Reshaping a nanobody against a HicB antitoxin

The nanobody covered a mostly helical surface of a HicB family antitoxin from a type II toxin-antitoxin system of Psychrobacter, where small and aromatic side chains lay among acidic ones. Nothing was measured in the laboratory: all structures and binding effects were computed predictions.

Target sequence: MSNLYPAKFEECFTEVEHSIGPDYHISDGFVVTFRDVPEANTQGDTFIEAAEMAQDALQTAMEFYDEDNKPRPKPSAAIHGDVMIDINSEVQSD

Starting nanobody: QVQLVESGGGLVQAGGSLRLSCAASGYTLSSFNMGWYRQAPGKERELVAGINRYGSFTYYADSVKGRFTISRDNAKNTVYLQMNSLKPEDTAVYYCAARERYGGGYDYWGQGTQVTVSS

Numbering ran sequentially along each chain, following no antibody scheme. The binder's CDR1 touched target Thr60 through Asn33. CDR2, including positions 50 to 59, spread across target Asp56, Thr60 and Phe64, while CDR3, including positions 99 to 106, reached target Glu63 and Glu67. Each variant was built on the template, the best design so far.

The first variant had lysine in place of Asn33, methionine in place of Tyr59, and alanine in place of both Arg101 and Gly103. The predicted effect on binding was highly unfavorable. No reliable pose emerged, perhaps because Asn33 and Tyr59 had supplied hydrogen bonds to target Thr60 and Asp68, respectively.

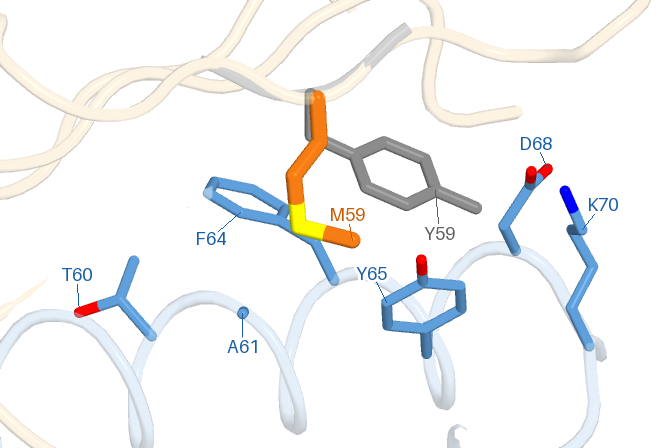
Methionine (orange) in place of Tyr59 (gray), overlaid on the template's pose near target Phe64, Tyr65 and Asp68 (blue). Throughout, dashed lines are the polar contacts of just the one model drawn; the discussion ignores those that don't recur across predictions.

Engineered into the template, glutamate in place of Gly50, arginine in place of Phe57, lysine in place of Tyr59 and valine in place of Arg99 were predicted to loosen binding greatly. The complex could not be modelled with confidence. Charged groups had replaced two rings lying against target Phe64, probably a poor trade beside a hydrophobic residue.

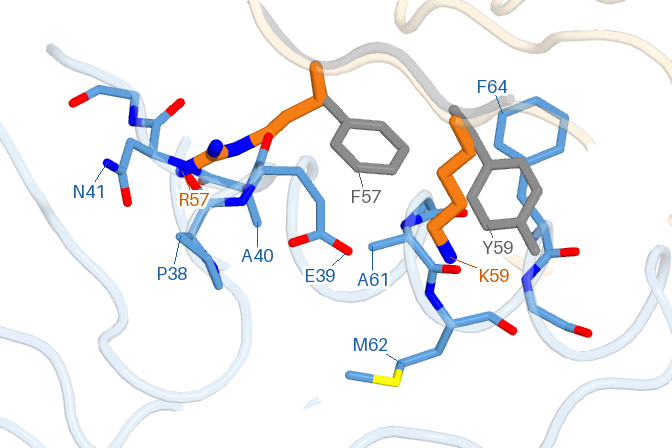
Arg57 and Lys59 swaps overlaid on the template's pose, near target Glu39 and Phe64.

With threonine in place of Asn52, phenylalanine in place of Tyr102, leucine in place of Gly103 and arginine in place of Gly104, the computed binding outlook was strongly negative. Asn52 and Tyr102 had both rested on target Thr60. Losing two glycines may also have restricted CDR3, though no dependable pose showed this.

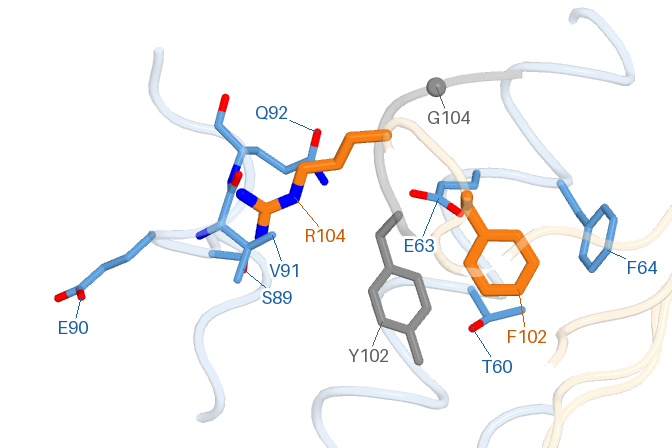
Phe102 and Arg104 swaps overlaid on the template's pose, near target Thr60 and Glu63.

Alanine in place of Gly50 and phenylalanine in place of Tyr59 had a very unfavorable predicted effect. Adding one methyl and removing one hydroxyl left the pose uncertain. Phenylalanine could not keep tyrosine's hydrogen bond to target Asp68, and alanine may have crowded the spot where glycine grazed target Phe64.

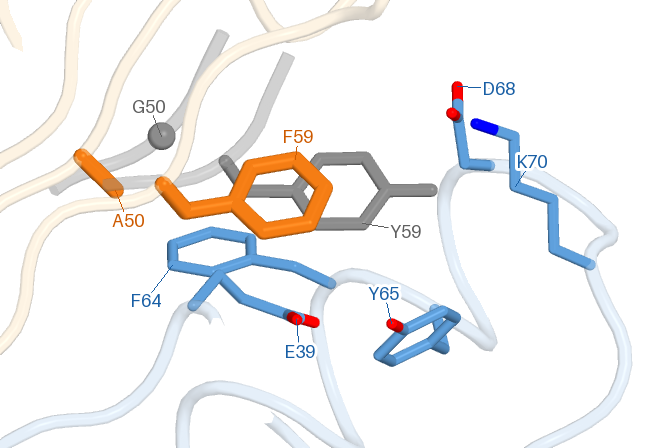
Phe59 and Ala50 swaps, with target Phe64, Tyr65 and Asp68.

Isoleucine in place of Asn52, threonine in place of Tyr54, and histidine in place of both Tyr59 and Arg99 sharply loosened modelled binding. No convincing complex resulted. Histidine, shorter than arginine and mostly neutral, was unlikely to maintain Arg99's salt bridges to target Glu63 and Glu67.

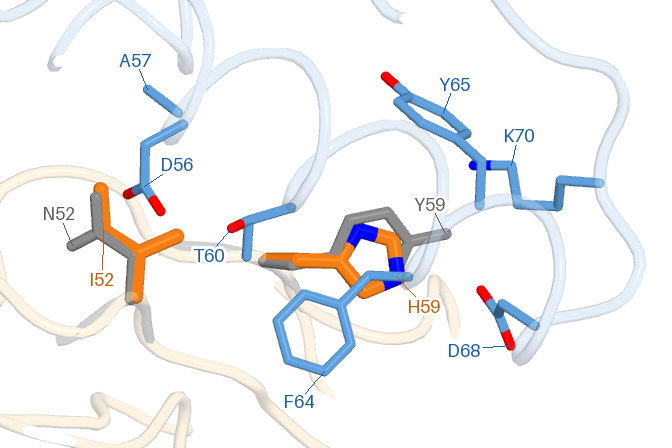
His59 and Ile52 swaps overlaid on the template's pose, near target Thr60 and Asp68.

For threonine in place of Asn52 and methionine in place of Tyr54, the predicted outlook was very poor. Asn52 had lain against target Thr60, and Tyr54 against target Met53 and Asp56. A branched residue and a flexible chain may have fitted these sites badly, but their placement was unresolved.

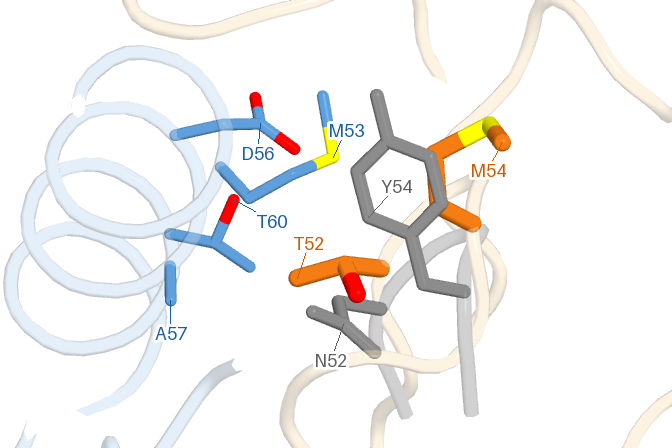
Thr52 and Met54 swaps, with target Met53, Asp56 and Thr60.

Leucine in place of Phe57 and aspartate in place of Tyr106 were computed to be highly unfavorable for binding. Both rings had touched target Phe64. Leucine stayed hydrophobic, whereas aspartate brought negative charge toward an acidic helix, making it the likelier culprit, although no trustworthy pose confirmed this.

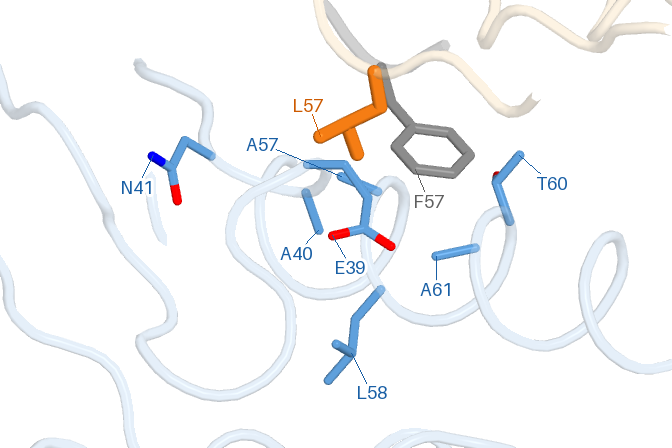
The Leu57 swap overlaid on the template's pose, near target Glu39, Thr60 and Ala61.

Built into the template, methionine in place of Asn52, phenylalanine in place of Tyr54, arginine in place of Phe57 and alanine in place of Arg99 greatly weakened predicted binding. The binder found no clear position. Alanine could form no salt bridges, and arginine probably suited the patch around target Ala40 and Ala61 poorly.

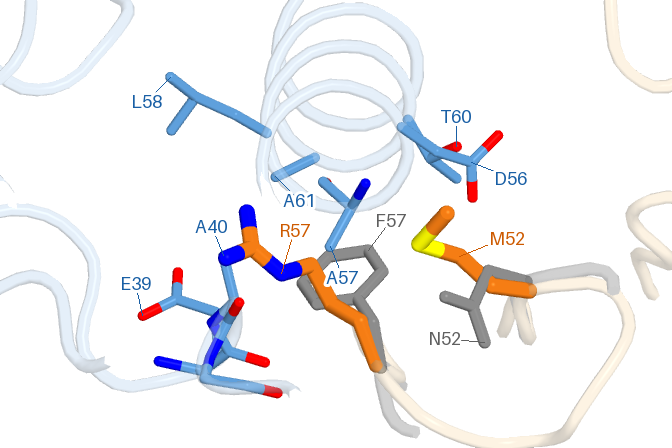
Arg57 and Met52 swaps overlaid on the template's pose, near target Ala40 and Thr60.

Phenylalanine in place of Ile51 and glutamine in place of Arg99 gave a strongly negative computed outlook. The pose was unreliable. Glutamine lacked the charge that had paired with target Glu63 and Glu67. Ile51 had only brushed target Phe64, so any harm there may have arisen within the nanobody's fold.

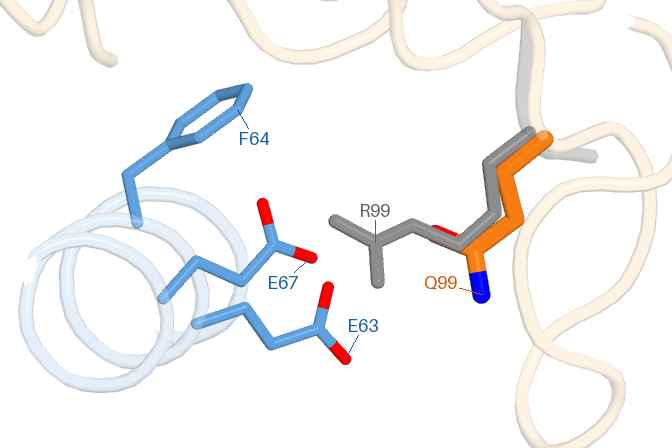
The Gln99 swap overlaid on the template's pose, near target Glu63 and Glu67.

Threonine in place of Asn33 and tryptophan in place of Tyr54 had a favorable predicted effect. Position 33 traded its hydrogen bond to target Thr60 for packing against Phe64, plausibly through threonine's methyl group. The larger ring at 54 kept target Met53 and Asp56 and added Glu52, while binder Tyr106 gained contact with target Glu67. Neither swap was tested alone, and both entered the template.

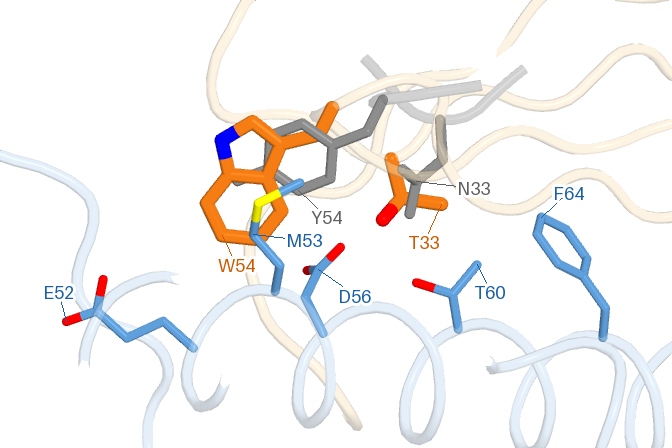
Trp54 and Thr33 swaps, with target Glu52, Met53, Asp56 and Phe64.

Engineered into this template, serine in place of Arg53, histidine in place of Phe57, tyrosine in place of Arg101 and lysine in place of Tyr106 were expected to loosen binding severely. No credible pose remained. Losing Arg53's salt bridge to target Asp56 may have contributed, as may a more polar ring beside target Ala57 and Ala61.

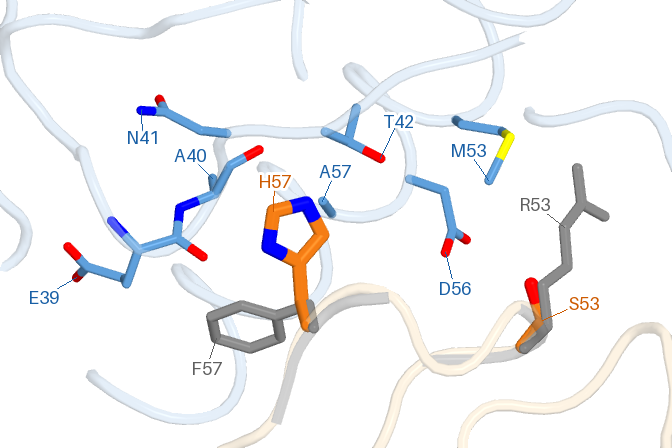
His57 and Ser53 swaps overlaid on the template's pose, near target Glu39 and Asp56.

With phenylalanine in place of Ser31, tyrosine in place of Trp54, and leucine in place of both Phe57 and Tyr102, the computed outlook was positive. Leu57 kept the ring's contacts with target Glu39, Ala57, Thr60 and Ala61 and added Phe64. Leu102 kept target Gln59 and Glu63, exchanging Ile87 for Asp56 and Thr60, which suggested that leucine nestled better against the helix. Tyr54 gave up target Glu52, and Phe31 in CDR1 made no lasting contact, leaving its role unexplained. All four swaps were carried forward.

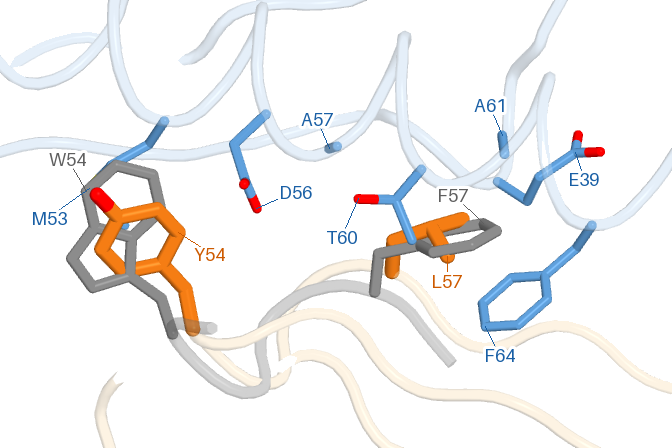
Leu57 and Tyr54 swaps, with target Met53, Ala57, Ala61 and Phe64.

Serine in place of Tyr54, alanine in place of Ser56, asparagine in place of Leu57 and phenylalanine in place of Arg99 were highly unfavorable for predicted binding. The interface could not be defined. Asparagine resembled leucine in size but probably buried poorly, and phenylalanine offered no charge to the target's glutamates.

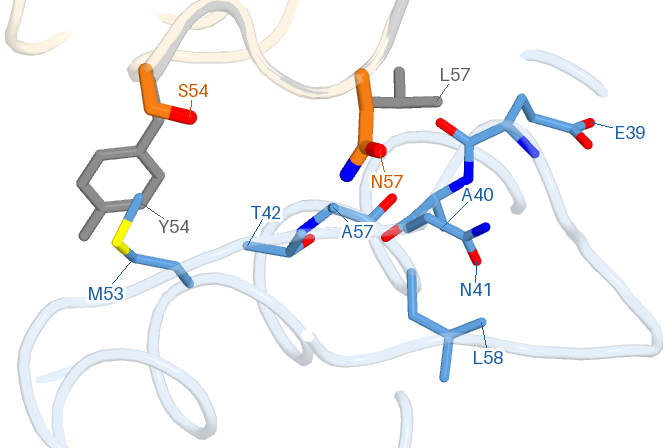
Asn57 and Ser54 swaps overlaid on the template's pose, near target Glu39 and Met53.

Asparagine in place of Thr33 and tyrosine in place of Leu102 greatly loosened modelled binding. Restoring these starting residues left no secure pose. This implied that Thr33's contact with target Phe64, Leu102's fit along the helix, or both had mattered.

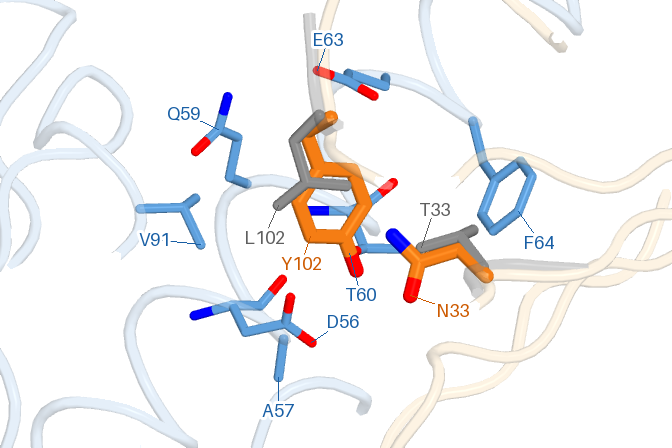
Tyr102 and Asn33 swaps overlaid on the template's pose, near target Thr60 and Phe64.

For serine in place of Gly50, phenylalanine in place of Ser56, histidine in place of Arg99 and asparagine in place of Leu102, the predicted outlook was strongly negative. The new contacts were uncertain, but CDR3 had probably lost both its salt bridges and its hydrophobic packing around target Glu63.

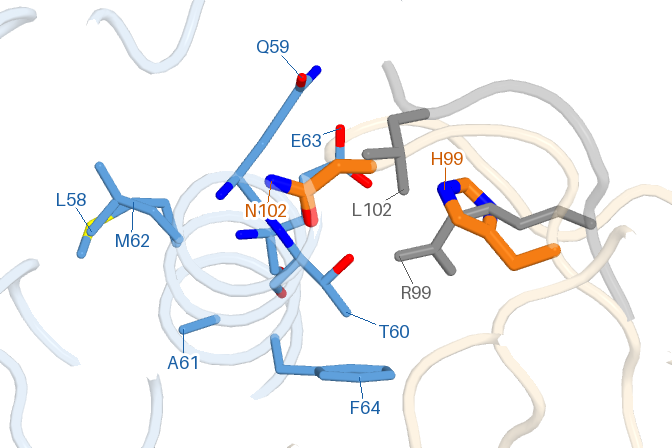
Asn102 and His99 swaps overlaid on the template's pose, near target Gln59 and Glu63.

Phenylalanine in place of Arg53, tryptophan in place of Leu102, glutamine in place of Gly103 and arginine in place of Tyr106 had a very unfavorable computed effect. No dependable arrangement appeared. Target Asp56 lost its charged partner, and the altered CDR3 may have broken the hydrogen bonds from Gly103's backbone to target Glu63 and from Tyr106 to target Glu67.

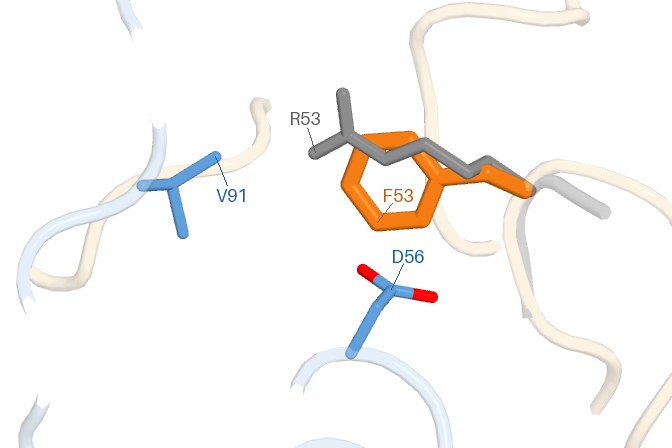
The Phe53 swap overlaid on the template's pose, near target Asp56 and Val91.

Introduced into the template, phenylalanine in place of Tyr54 and histidine in place of Tyr106 loosened predicted binding, though less drastically. Phe54 still lay against target Met53 and Asp56. His106 lost both the packing and the hydrogen bond with target Glu67, making this shorter side chain the likelier cause.

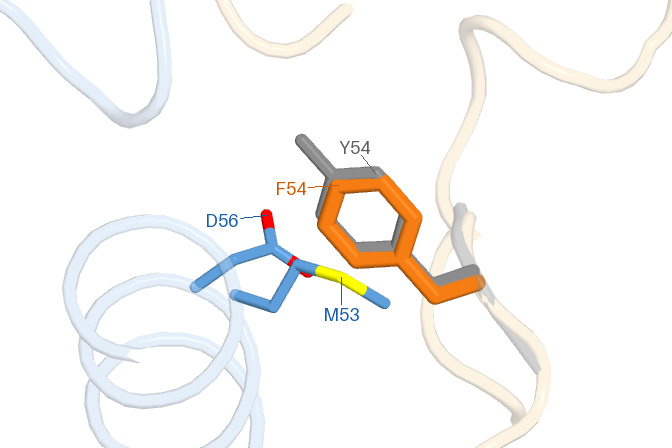
The Phe54 swap, with target Met53 and Asp56.

With phenylalanine in place of Leu57, aspartate in place of Thr58, phenylalanine in place of Gly103 and alanine in place of Tyr106, the computed outlook was strongly negative. Phe57 missed target Phe64, and the other three new residues made no steady contact, so the hydrogen bonds from positions 103 and 106 disappeared. Leu102 also left target Gln59, Thr60 and Glu63, suggesting that CDR3 had shifted. Arg101 gained a salt bridge to target Asp56 and contact with Gln59, apparently too little to compensate.

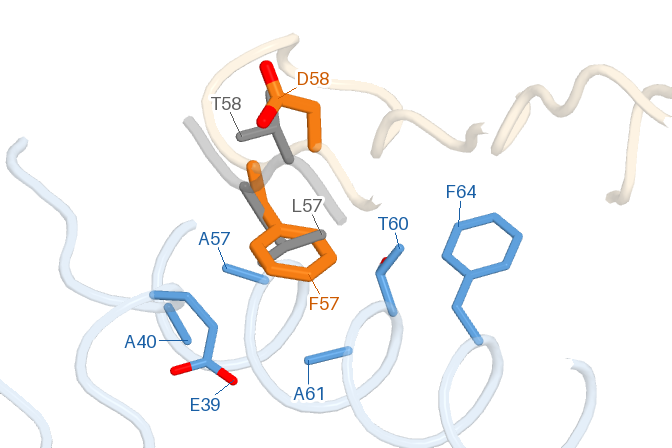
Phe57 and Asp58 swaps, with target Glu39, Thr60 and Phe64.

The best design was the twelfth variant, which differed from the start by Phe31, Thr33, Leu57 and Leu102. Its predicted binding was far better than the starting nanobody's, although its interface was modelled with only moderate confidence.

Final nanobody: QVQLVESGGGLVQAGGSLRLSCAASGYTLSFFTMGWYRQAPGKERELVAGINRYGSLTYYADSVKGRFTISRDNAKNTVYLQMNSLKPEDTAVYYCAARERLGGGYDYWGQGTQVTVSS

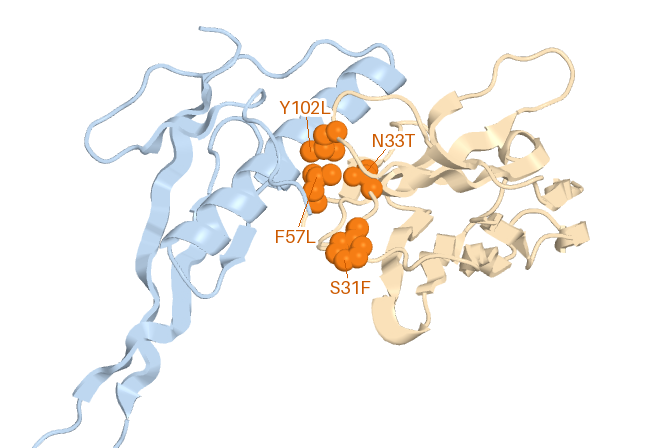
The final complex, with the target pale blue, the binder pale orange and side chains differing from the start as orange spheres.

Overall, the predictions favored compact packing along the target's helix, supplied by threonine at binder position 33 and leucines at 57 and 102, though these gains came only in combinations. Around them, the favored design met the target's acids with complementary partners: Asn52 and Arg53 for Asp56, Arg99 for Glu63 and Glu67, Tyr106 for Glu67, and Tyr59 for Asp68. It kept an aromatic ring at 54 and glycine at 103, while framework Tyr37, Leu47 and Asp62, never varied, met target Glu67, Phe64 and Lys70, respectively. The predictions disfavored variants that put polar or charged residues at 57, enlarged Gly50 or Gly103, or replaced those partners of the acids, with the caution that no swap was tested alone.